Substitutions in a nanobody directed at an alphaproteobacterial lysozyme

The binder covered a glutamate-rich helix near the N-terminus of a lysozyme from Alphaproteobacteria, together with the loop that follows it and the edge of a neighbouring helix. Every structure and every statement about binding below comes from computation, with nothing measured.

Target sequence: MIVSEEGLEFLVEEEGKEYKAYPDPGPSGYPWTIGVGHTGADVYPGLVWTDEQIREALINDAAVAGSIVNGHVTVPLTQSQFDALVSFVFNIGQGIPGQRDGFVWLRSGYHSTMLRKLNAGDYKGAADEFPKWANPPLPGLIRRRAKEREMFLRGIV

Starting nanobody (VHH) sequence: EVQLQASGGGLVQAGGSLRLSCAASGSTVSFDIMAWYRQSPGKERELVAKSILGGASYADSVKGRFTISNDAAKNTVDLQMNSLKPEDTAVYYCNARGFRRPGGEVLREEVWGQGTQVTVSS

Modelled complex:
Amino acid sequence: MIVSEEGLEFLVEEEGKEYKAYPDPGPSGYPWTIGVGHTGADVYPGLVWTDEQIREALINDAAVAGSIVNGHVTVPLTQSQFDALVSFVFNIGQGIPGQRDGFVWLRSGYHSTMLRKLNAGDYKGAADEFPKWANPPLPGLIRRRAKEREMFLRGIV
Amino acid sequence: EVQLQASGGGLVQAGGSLRLSCAASGSTVSFDIMAWYRQSPGKERELVAKSILGGASYADSVKGRFTISNDAAKNTVDLQMNSLKPEDTAVYYCNARGFRRPGGEVLREEVWGQGTQVTVSS
């Protein structure tokens, strides 16, 4: 599956869009961000992107998130479920055993509860995991997880 | 304040063409998502075309006949309408949305243009 135009629109709405690189509001100032939520070694103070660079990076970043979802989810997804998971992975990442919790891997080395419930066919149980990923509990992050859960549930009959 | 002005409507015979233009006024603003909607008498407003960061999508009823484009230098979004049908008769509205992130929260803005009448005679 690939992210829909609605899914790309959701990412723009939730990540925002900026032409100039800006620092993270946290105490370290890292990571630096540009475009629609793009971070990485290619982002540095003073970087400016065009509209074309922003769109290309968004499509590529969403495709990376989508490949993680496609590679680890073993049950059928509706388009709205896929888009919700892409947005989640885009924001949280896939995780790294021993280091960082994410959609695929917890620090413990187990798969996330969301992924395990989803692959067991428990779509409603997986949806209820989204609110648990609002740490620190910033109001904007809480609202985003609620919107992602709502989008995921829209595909459940 | 930013305002959108839609223009280019009018009366045209079926099979004809019109070009609608939507211009931002009051200040130069970069909008991230731009769209055209239409509303026929007795119907709900429907999406016709959308541009997400320059990428175009269309309602099935207008695919292959209508083209959305934007000109960042003029701060306009245009709708080229070809092979017009009587069913395309409606008031057309432009819409723009922006999503800035100047301090960790996304600031959401939405602006609607005035409608412009398109009438397609048979």

Residues are numbered sequentially along each chain, without an antibody numbering scheme. All three binding loops, CDR1 to CDR3, touched the target in the starting model. Each trial altered the working design, meaning the best design up to that point, and was compared with it.

Trial 1. The change was E109→L, at a CDR3 position with no consistent target contact. The variant was predicted to outperform the starting design and became the working design. The leucine made no consistent contact either, and binder L53 lost its packing against target K17, so the contacts did not explain the gain.

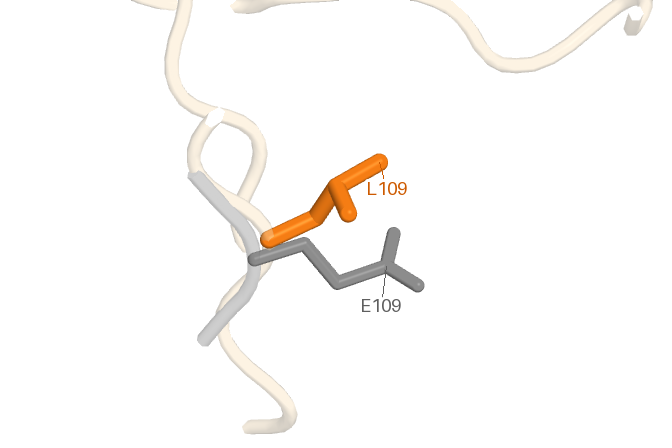
E109→L, with no target residue near enough to draw; close-ups show old side chains in gray, new ones in orange and target residues in blue. The close-ups each come from a single predicted structure, whose polar contacts are dashed; only those that persist from model to model count as bonds in the text.

Trial 2. S30→G in CDR1 was combined with I52→T in CDR2. The serine had rested against target Y19, and the isoleucine against target E5 and E9. Predicted engagement of the target waned sharply, and both changes were dropped. The variant could not be placed reliably on the target. Each change trimmed a contacting side chain, and either could have been responsible.

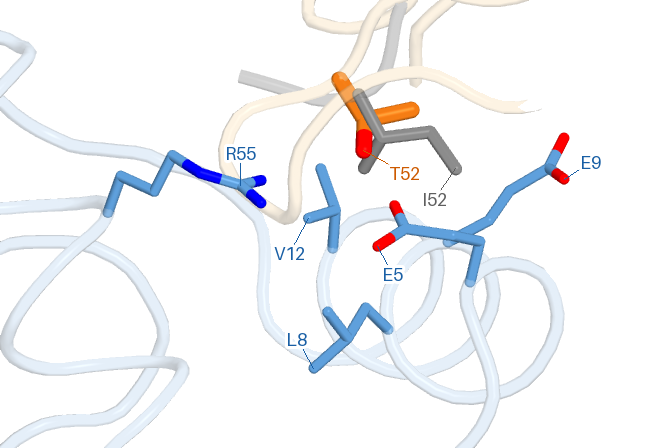
I52→T overlaid on the earlier pose, with target E5, L8, E9, V12 and R55.

Trial 3. A56→P altered a CDR2 residue without consistent contacts, while R100→E replaced a CDR3 arginine that packed against target E18 and formed a salt bridge with it. Binding was expected to decrease greatly, so the working design stayed. No dependable complex emerged. Glutamate would probably repel E18, although proline might also have distorted CDR2.

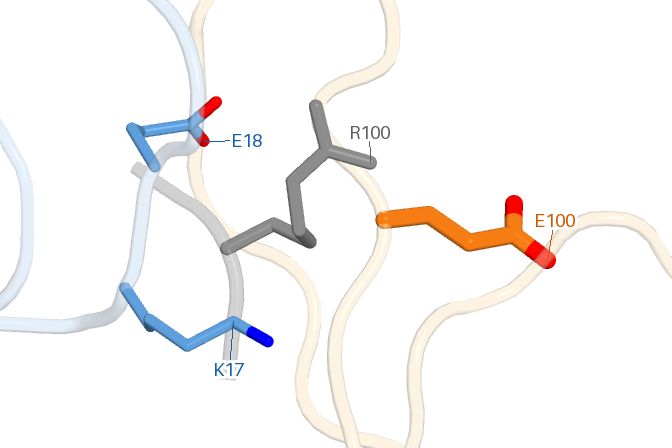
R100→E overlaid on the earlier pose, with target K17 and E18.

Trial 4. F99→H and R101→Y both lay in CDR3. F99 had packed against target V12 and E13 and shared a backbone hydrogen bond with K17. R101 had hydrogen-bonded to the backbone of target E14 and E15, lain against E15 and Y22, and bonded to E18 through its own backbone. The pair was predicted to impair binding severely and was discarded. The binding position became uncertain. Histidine is less hydrophobic than phenylalanine, and tyrosine lacks arginine's multiple hydrogen-bond donors, so both losses were plausible causes.

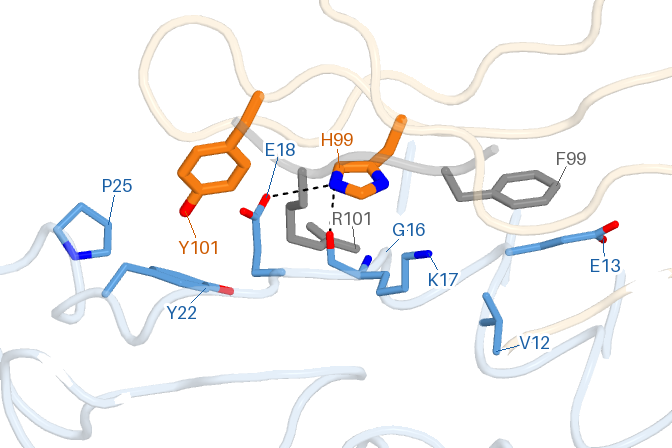
R101→Y and F99→H, with target V12, E13, G16, K17, E18, Y22 and P25.

Trial 5. I33→M replaced a CDR1 residue lying against target E9 and V12, and V106→S a CDR3 residue lying against target G16. With these in place, the target was predicted to be engaged far worse, and neither was kept. The model gave no trustworthy arrangement. Two branched hydrophobic side chains had given way to a flexible one and a small polar one, which may have loosened the fit.

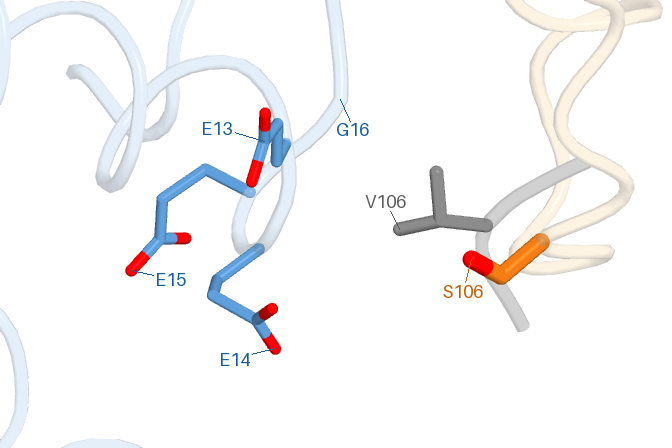
V106→S overlaid on the earlier pose, with target E13, E14, E15 and G16.

Trial 6. D32→A replaced a CDR1 aspartate that touched target V12 and K17 and formed a salt bridge with the lysine. The variant was predicted to underperform the working design by a wide margin and was set aside. Alanine kept only the packing on K17. Binder I33 moved from target E9 to E13, I52 left E5, and F99 lost its backbone bond to K17, while binder L53 gained contact with K17 and I54. In this design, the salt bridge apparently helped hold the surrounding contacts in register.

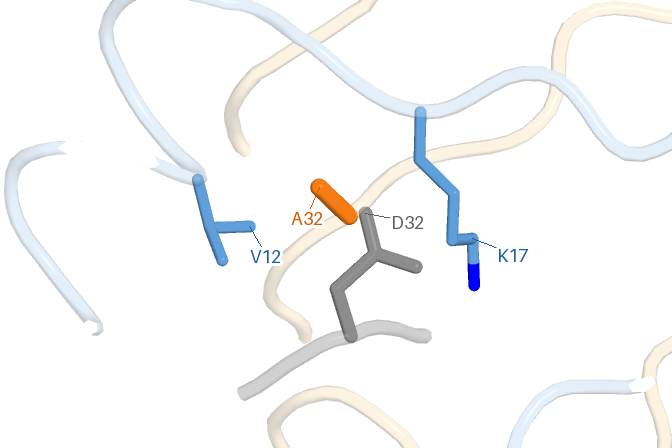
D32→A, with target V12 and K17.

Trial 7. A56→R placed a long, charged side chain at a CDR2 position that had no regular contact with the target. Predicted engagement persisted essentially unchanged, and alanine was retained. The arginine found no steady partner, suggesting that added positive charge achieved little away from the target's acidic groups.

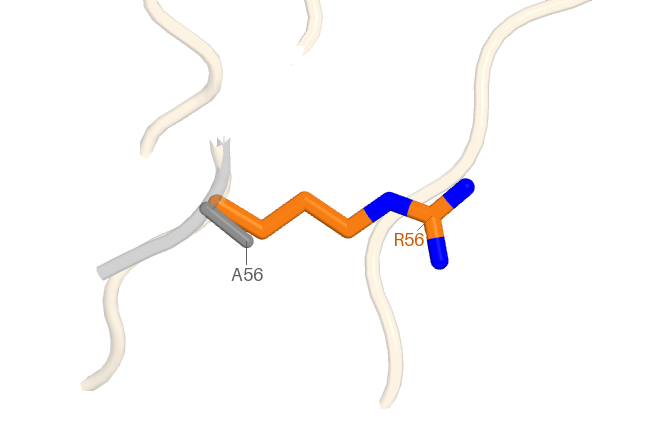
A56→R, with no target residue near enough to draw.

Trial 8. S30→R was paired with L53→S. The CDR1 serine had touched target Y19, and the CDR2 leucine had packed against target V12 and R55. Binding was expected to fall far below that of the working design, which was retained. No reliable pose was obtained. Serine could have left a hydrophobic patch uncovered, or arginine could have crowded Y19.

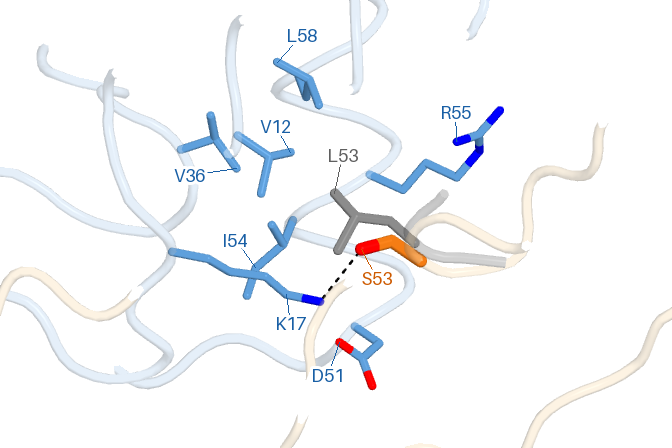
L53→S, with target V12, K17, V36, D51, I54, R55 and L58.

Trial 9. F99→T was combined with R101→Y, altering the CDR3 residues that contacted target V12, E13 and K17, and E14, E15, E18 and Y22, respectively. The combination probably impaired binding heavily, according to the prediction, and was not adopted. Its placement on the target was unresolved. Tyrosine at 101 was shared with trial 4, but both variants also removed the phenylalanine, so neither position could be singled out.

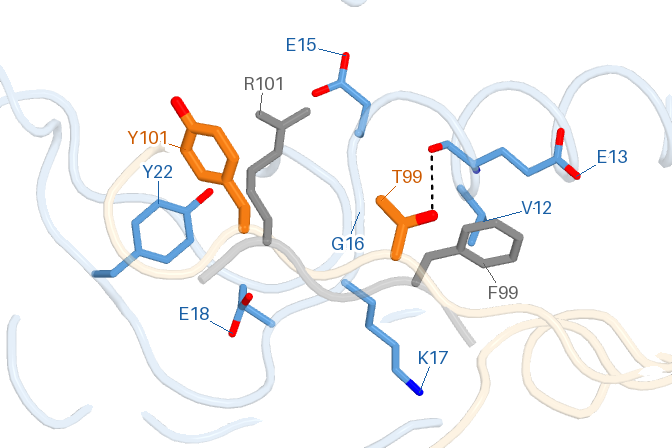
F99→T and R101→Y, with target V12, E13, E15, G16, K17, E18 and Y22.

Trial 10. D32→A was combined with G104→Y. The aspartate had touched target V12 and paired with K17, whereas the CDR3 glycine had no consistent contact. With both in place, the target was predicted to be engaged better, and this variant became the working design. Y104 packed against target P25 and L138. A32 still touched target K17, which gained hydrogen bonds from binder S30 and the F31 backbone, as well as packing from L53. Because D32→A alone had fared poorly, the gain pointed to the tyrosine, whose ring probably supplied a new hydrophobic anchor that outweighed the lost salt bridge.

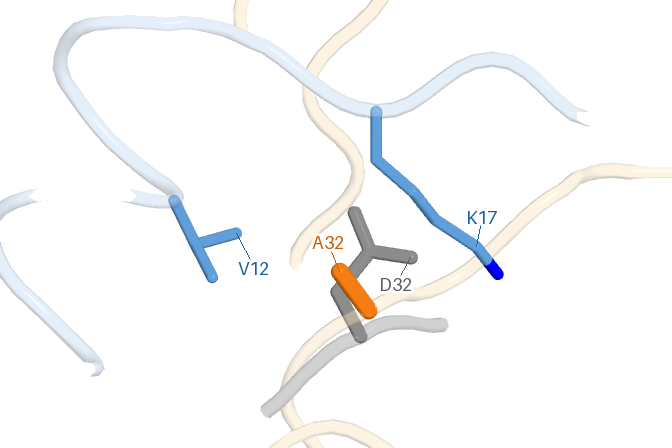
D32→A, with target V12 and K17.

Trial 11. R97→D reversed the charge of a CDR3 residue that formed salt bridges with target E9 and E13. The variant was predicted to fall far short of the working design and was rejected. It yielded no credible complex. This single change most likely exchanged two attractions for repulsion from the acidic helix.

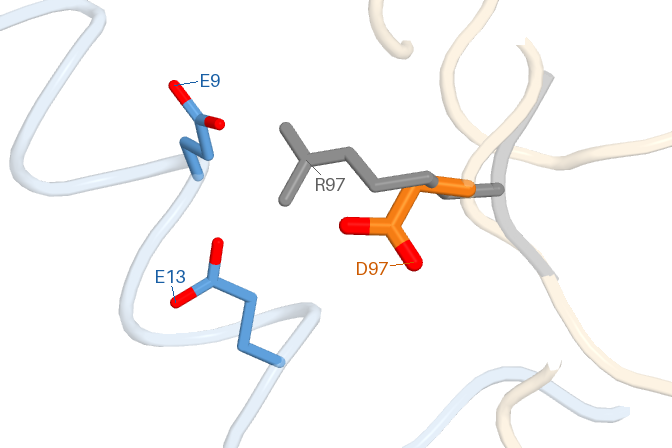
R97→D overlaid on the earlier pose, with target E9 and E13.

Trial 12. R101→H and Y104→N were made together in CDR3. The arginine had bonded to the backbone of target E14 and E15, formed a salt bridge with E15, and contacted E18 and Y22. The tyrosine had covered target P25 and L138. Modelled engagement weakened greatly, and both changes were abandoned. H101 kept only the E18 backbone-mediated bond and the Y22 packing, while N104 merely grazed P25 and L138. Binder L53 and R100 lost packing on target V12 and E18, respectively, and binder R108 approached the like-charged target R143. Both replacements were probably too short to fill their sites.

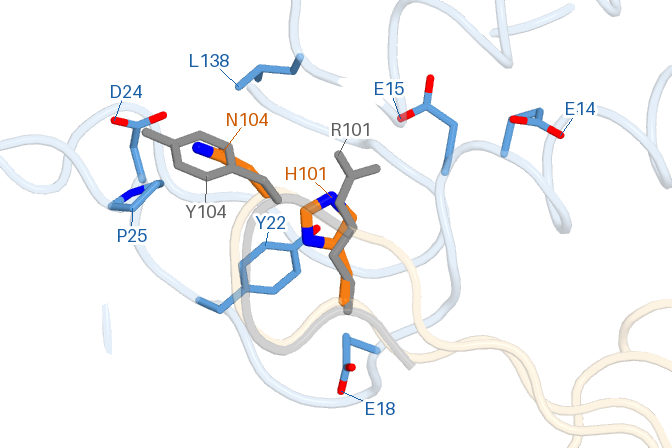
R101→H and Y104→N, with target E14, E15, E18, Y22, D24, P25 and L138.

Trial 13. R100→D and V106→I altered the CDR3 arginine paired with target E18 and the valine lying against target E15 and G16. Binding was expected to decrease steeply, and the working design stood. The binder shifted, leaving D100 and I106 in only marginal contact with E18 and E15, respectively. Binder I33 left target E9, and the F99 and R101 bonds to the backbone of target K17 and E14 were lost. As in trial 3, an acid facing E18 was a likely cause, though the extra bulk at 106 may have contributed.

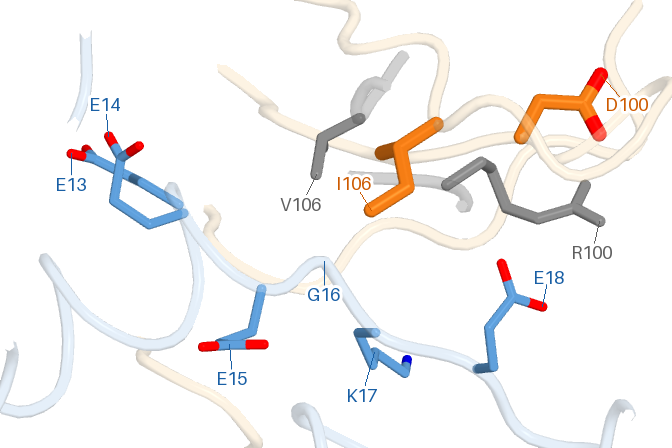
V106→I and R100→D, with target E13, E14, E15, G16, K17 and E18.

Trial 14. A32→Y in CDR1 accompanied E105→Q in CDR3. The alanine had touched target K17, and the glutamate had formed a salt bridge with target R143 and a hydrogen bond to the G140 backbone. The pair was predicted to harm binding badly and was not carried forward. No well-defined pose remained. Tyrosine may have been too large beside K17, and neutral glutamine could not have kept the salt bridge.

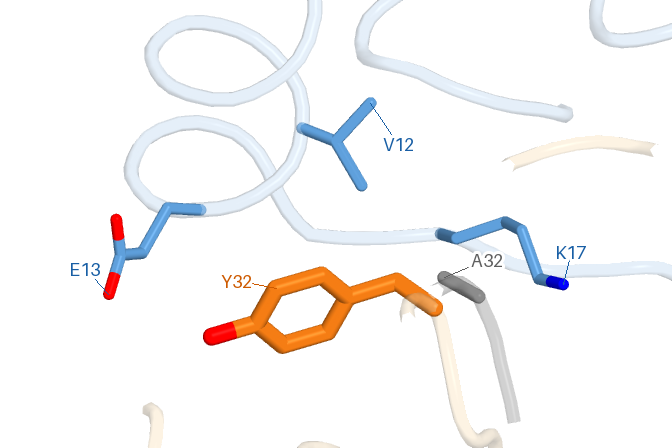
A32→Y, with target V12, E13 and K17.

Trial 15. I33→F replaced the CDR1 residue against target E9 and V12. R108→F replaced a CDR3 arginine that bonded to the target E13 backbone and paired with E14, while lying near the like-charged K147. With the two rings in place, the target was predicted to be engaged much less well, and both were dropped. The complex could not be modelled with confidence. Lost polar bonds at 108 may have outweighed any relief from K147, or the ring at 33 may have fitted poorly.

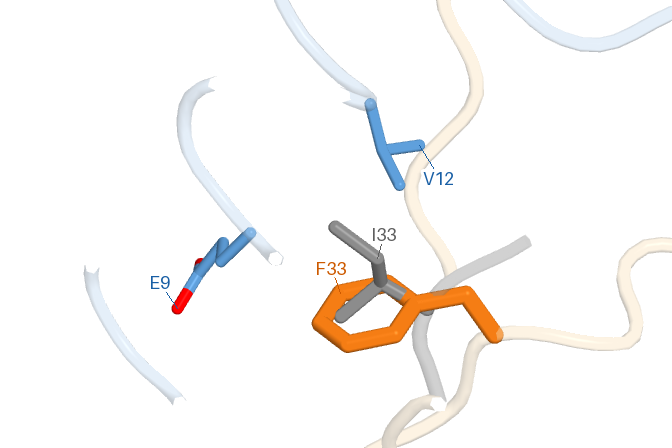
I33→F overlaid on the earlier pose, with target E9 and V12.

Trial 16. G55→L was combined with P102→R. The CDR2 glycine had only brushed target R55, and the CDR3 proline had no regular contact. The variant was predicted to surpass the working design and replaced it. Binder L55 packed against target R55 and I59, while R102 found no steady partner. Binder S30 gained a hydrogen bond to target Y19, and R101 packed on E18 but lost its E15 salt bridge. The backbone bond from binder I52 to target R55 also disappeared. New hydrophobic packing was the more visible explanation, but an effect of R102 on loop shape or charge could not be excluded.

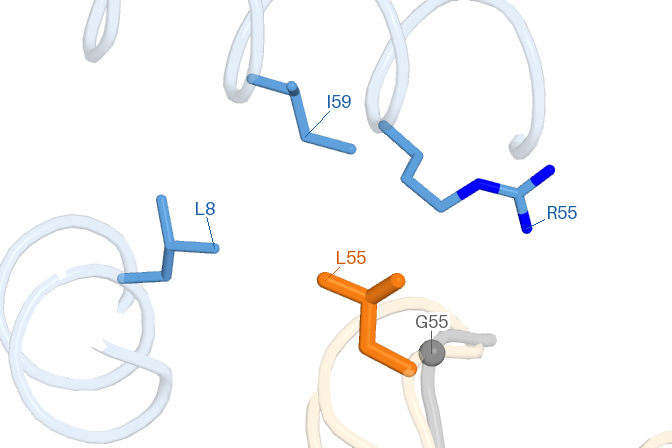
G55→L, with target L8, R55 and I59.

Trial 17. Y104→R replaced the CDR3 tyrosine, which packed against target P25 and L138 and now also hydrogen-bonded to the G26 backbone. Predicted engagement remained about level, and tyrosine was kept. Arginine preserved both packing contacts without the hydrogen bond. Alongside the results for glycine and asparagine, this suggested that reach mattered more here than an aromatic ring.

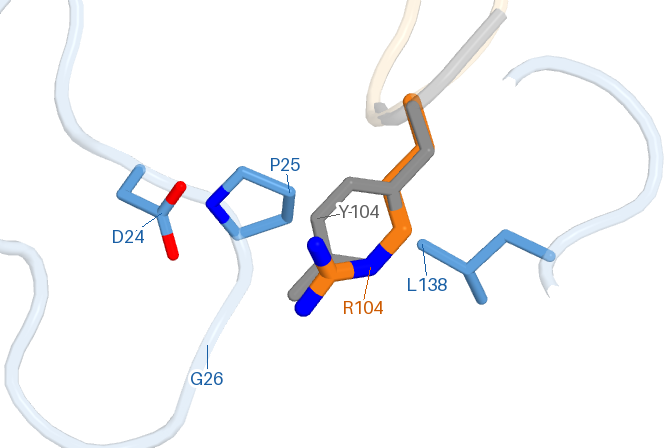
Y104→R, with target D24, P25, G26 and L138.

Trial 18. F31→Y altered a CDR1 residue whose backbone bonded to target K17, and L55→W enlarged the CDR2 residue against target R55 and I59. Binding was expected to decrease markedly, and neither change was adopted. Y31 kept the backbone bond, and W55 additionally reached target L8 and L58. Binder R101 gained polar contacts with target E18 and Y22, and Y104 with D24. However, binder S30 lost its bonds to target K17 and Y19, and I52 left E5. Either larger side chain might have displaced these neighbours, but the contacts did not fully explain so large a decline.

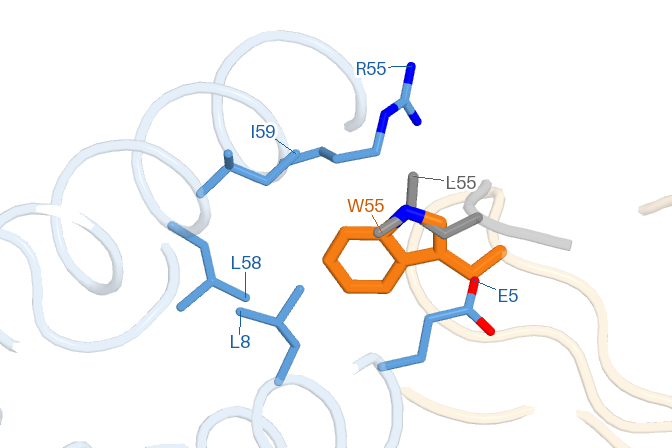
L55→W, with target E5, L8, R55, L58 and I59.

The best design overall came from trial 16 and carried D32→A, G55→L, P102→R, G104→Y and E109→L. Its interface was modelled with confidence, and it was predicted to bind far better than the starting design.

Final sequence: EVQLQASGGGLVQAGGSLRLSCAASGSTVSFAIMAWYRQSPGKERELVAKSILGLASYADSVKGRFTISNDAAKNTVDLQMNSLKPEDTAVYYCNARGFRRRGYEVLRLEVWGQGTQVTVSS

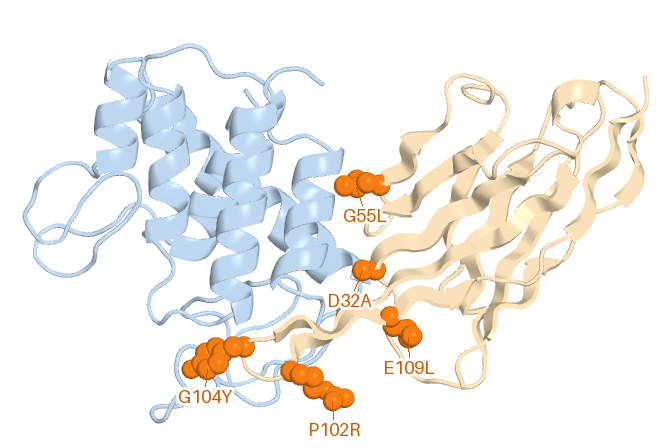
The final complex, with the target in pale blue, the binder in pale orange and side chains that differ from the start as orange spheres.

For this target, the predictions favored a basic CDR3 facing the acidic helix and loop. Binder R97 paired with target E9 and E13, R100 with E18, and R108 with E14, while R101 bonded to the backbone of E14 and E15. Only R97 was tested alone. Binder K50 in CDR2 also paired with target E9, and binder E105 complemented the basic target R143.

The predictions also favored retaining hydrophobic binder residues I33, I52, L53 and F99 around target E5, E9 and V12, with V106 against G16 and small residues at 30 and 32 near Y19 and K17. At the edges, they favored a long side chain at 104, tyrosine or arginine, over target P25 and L138. Leucine at 55 against target R55 and I59 was also favored, although it was never tested alone.

The models argued against acids at binder positions 97 and 100, and against removing D32 without a compensating contact. Variants that shortened the side chains at 101 and 104, or put bulky rings at 32, 33 or 55, also fared poorly, though always as paired changes.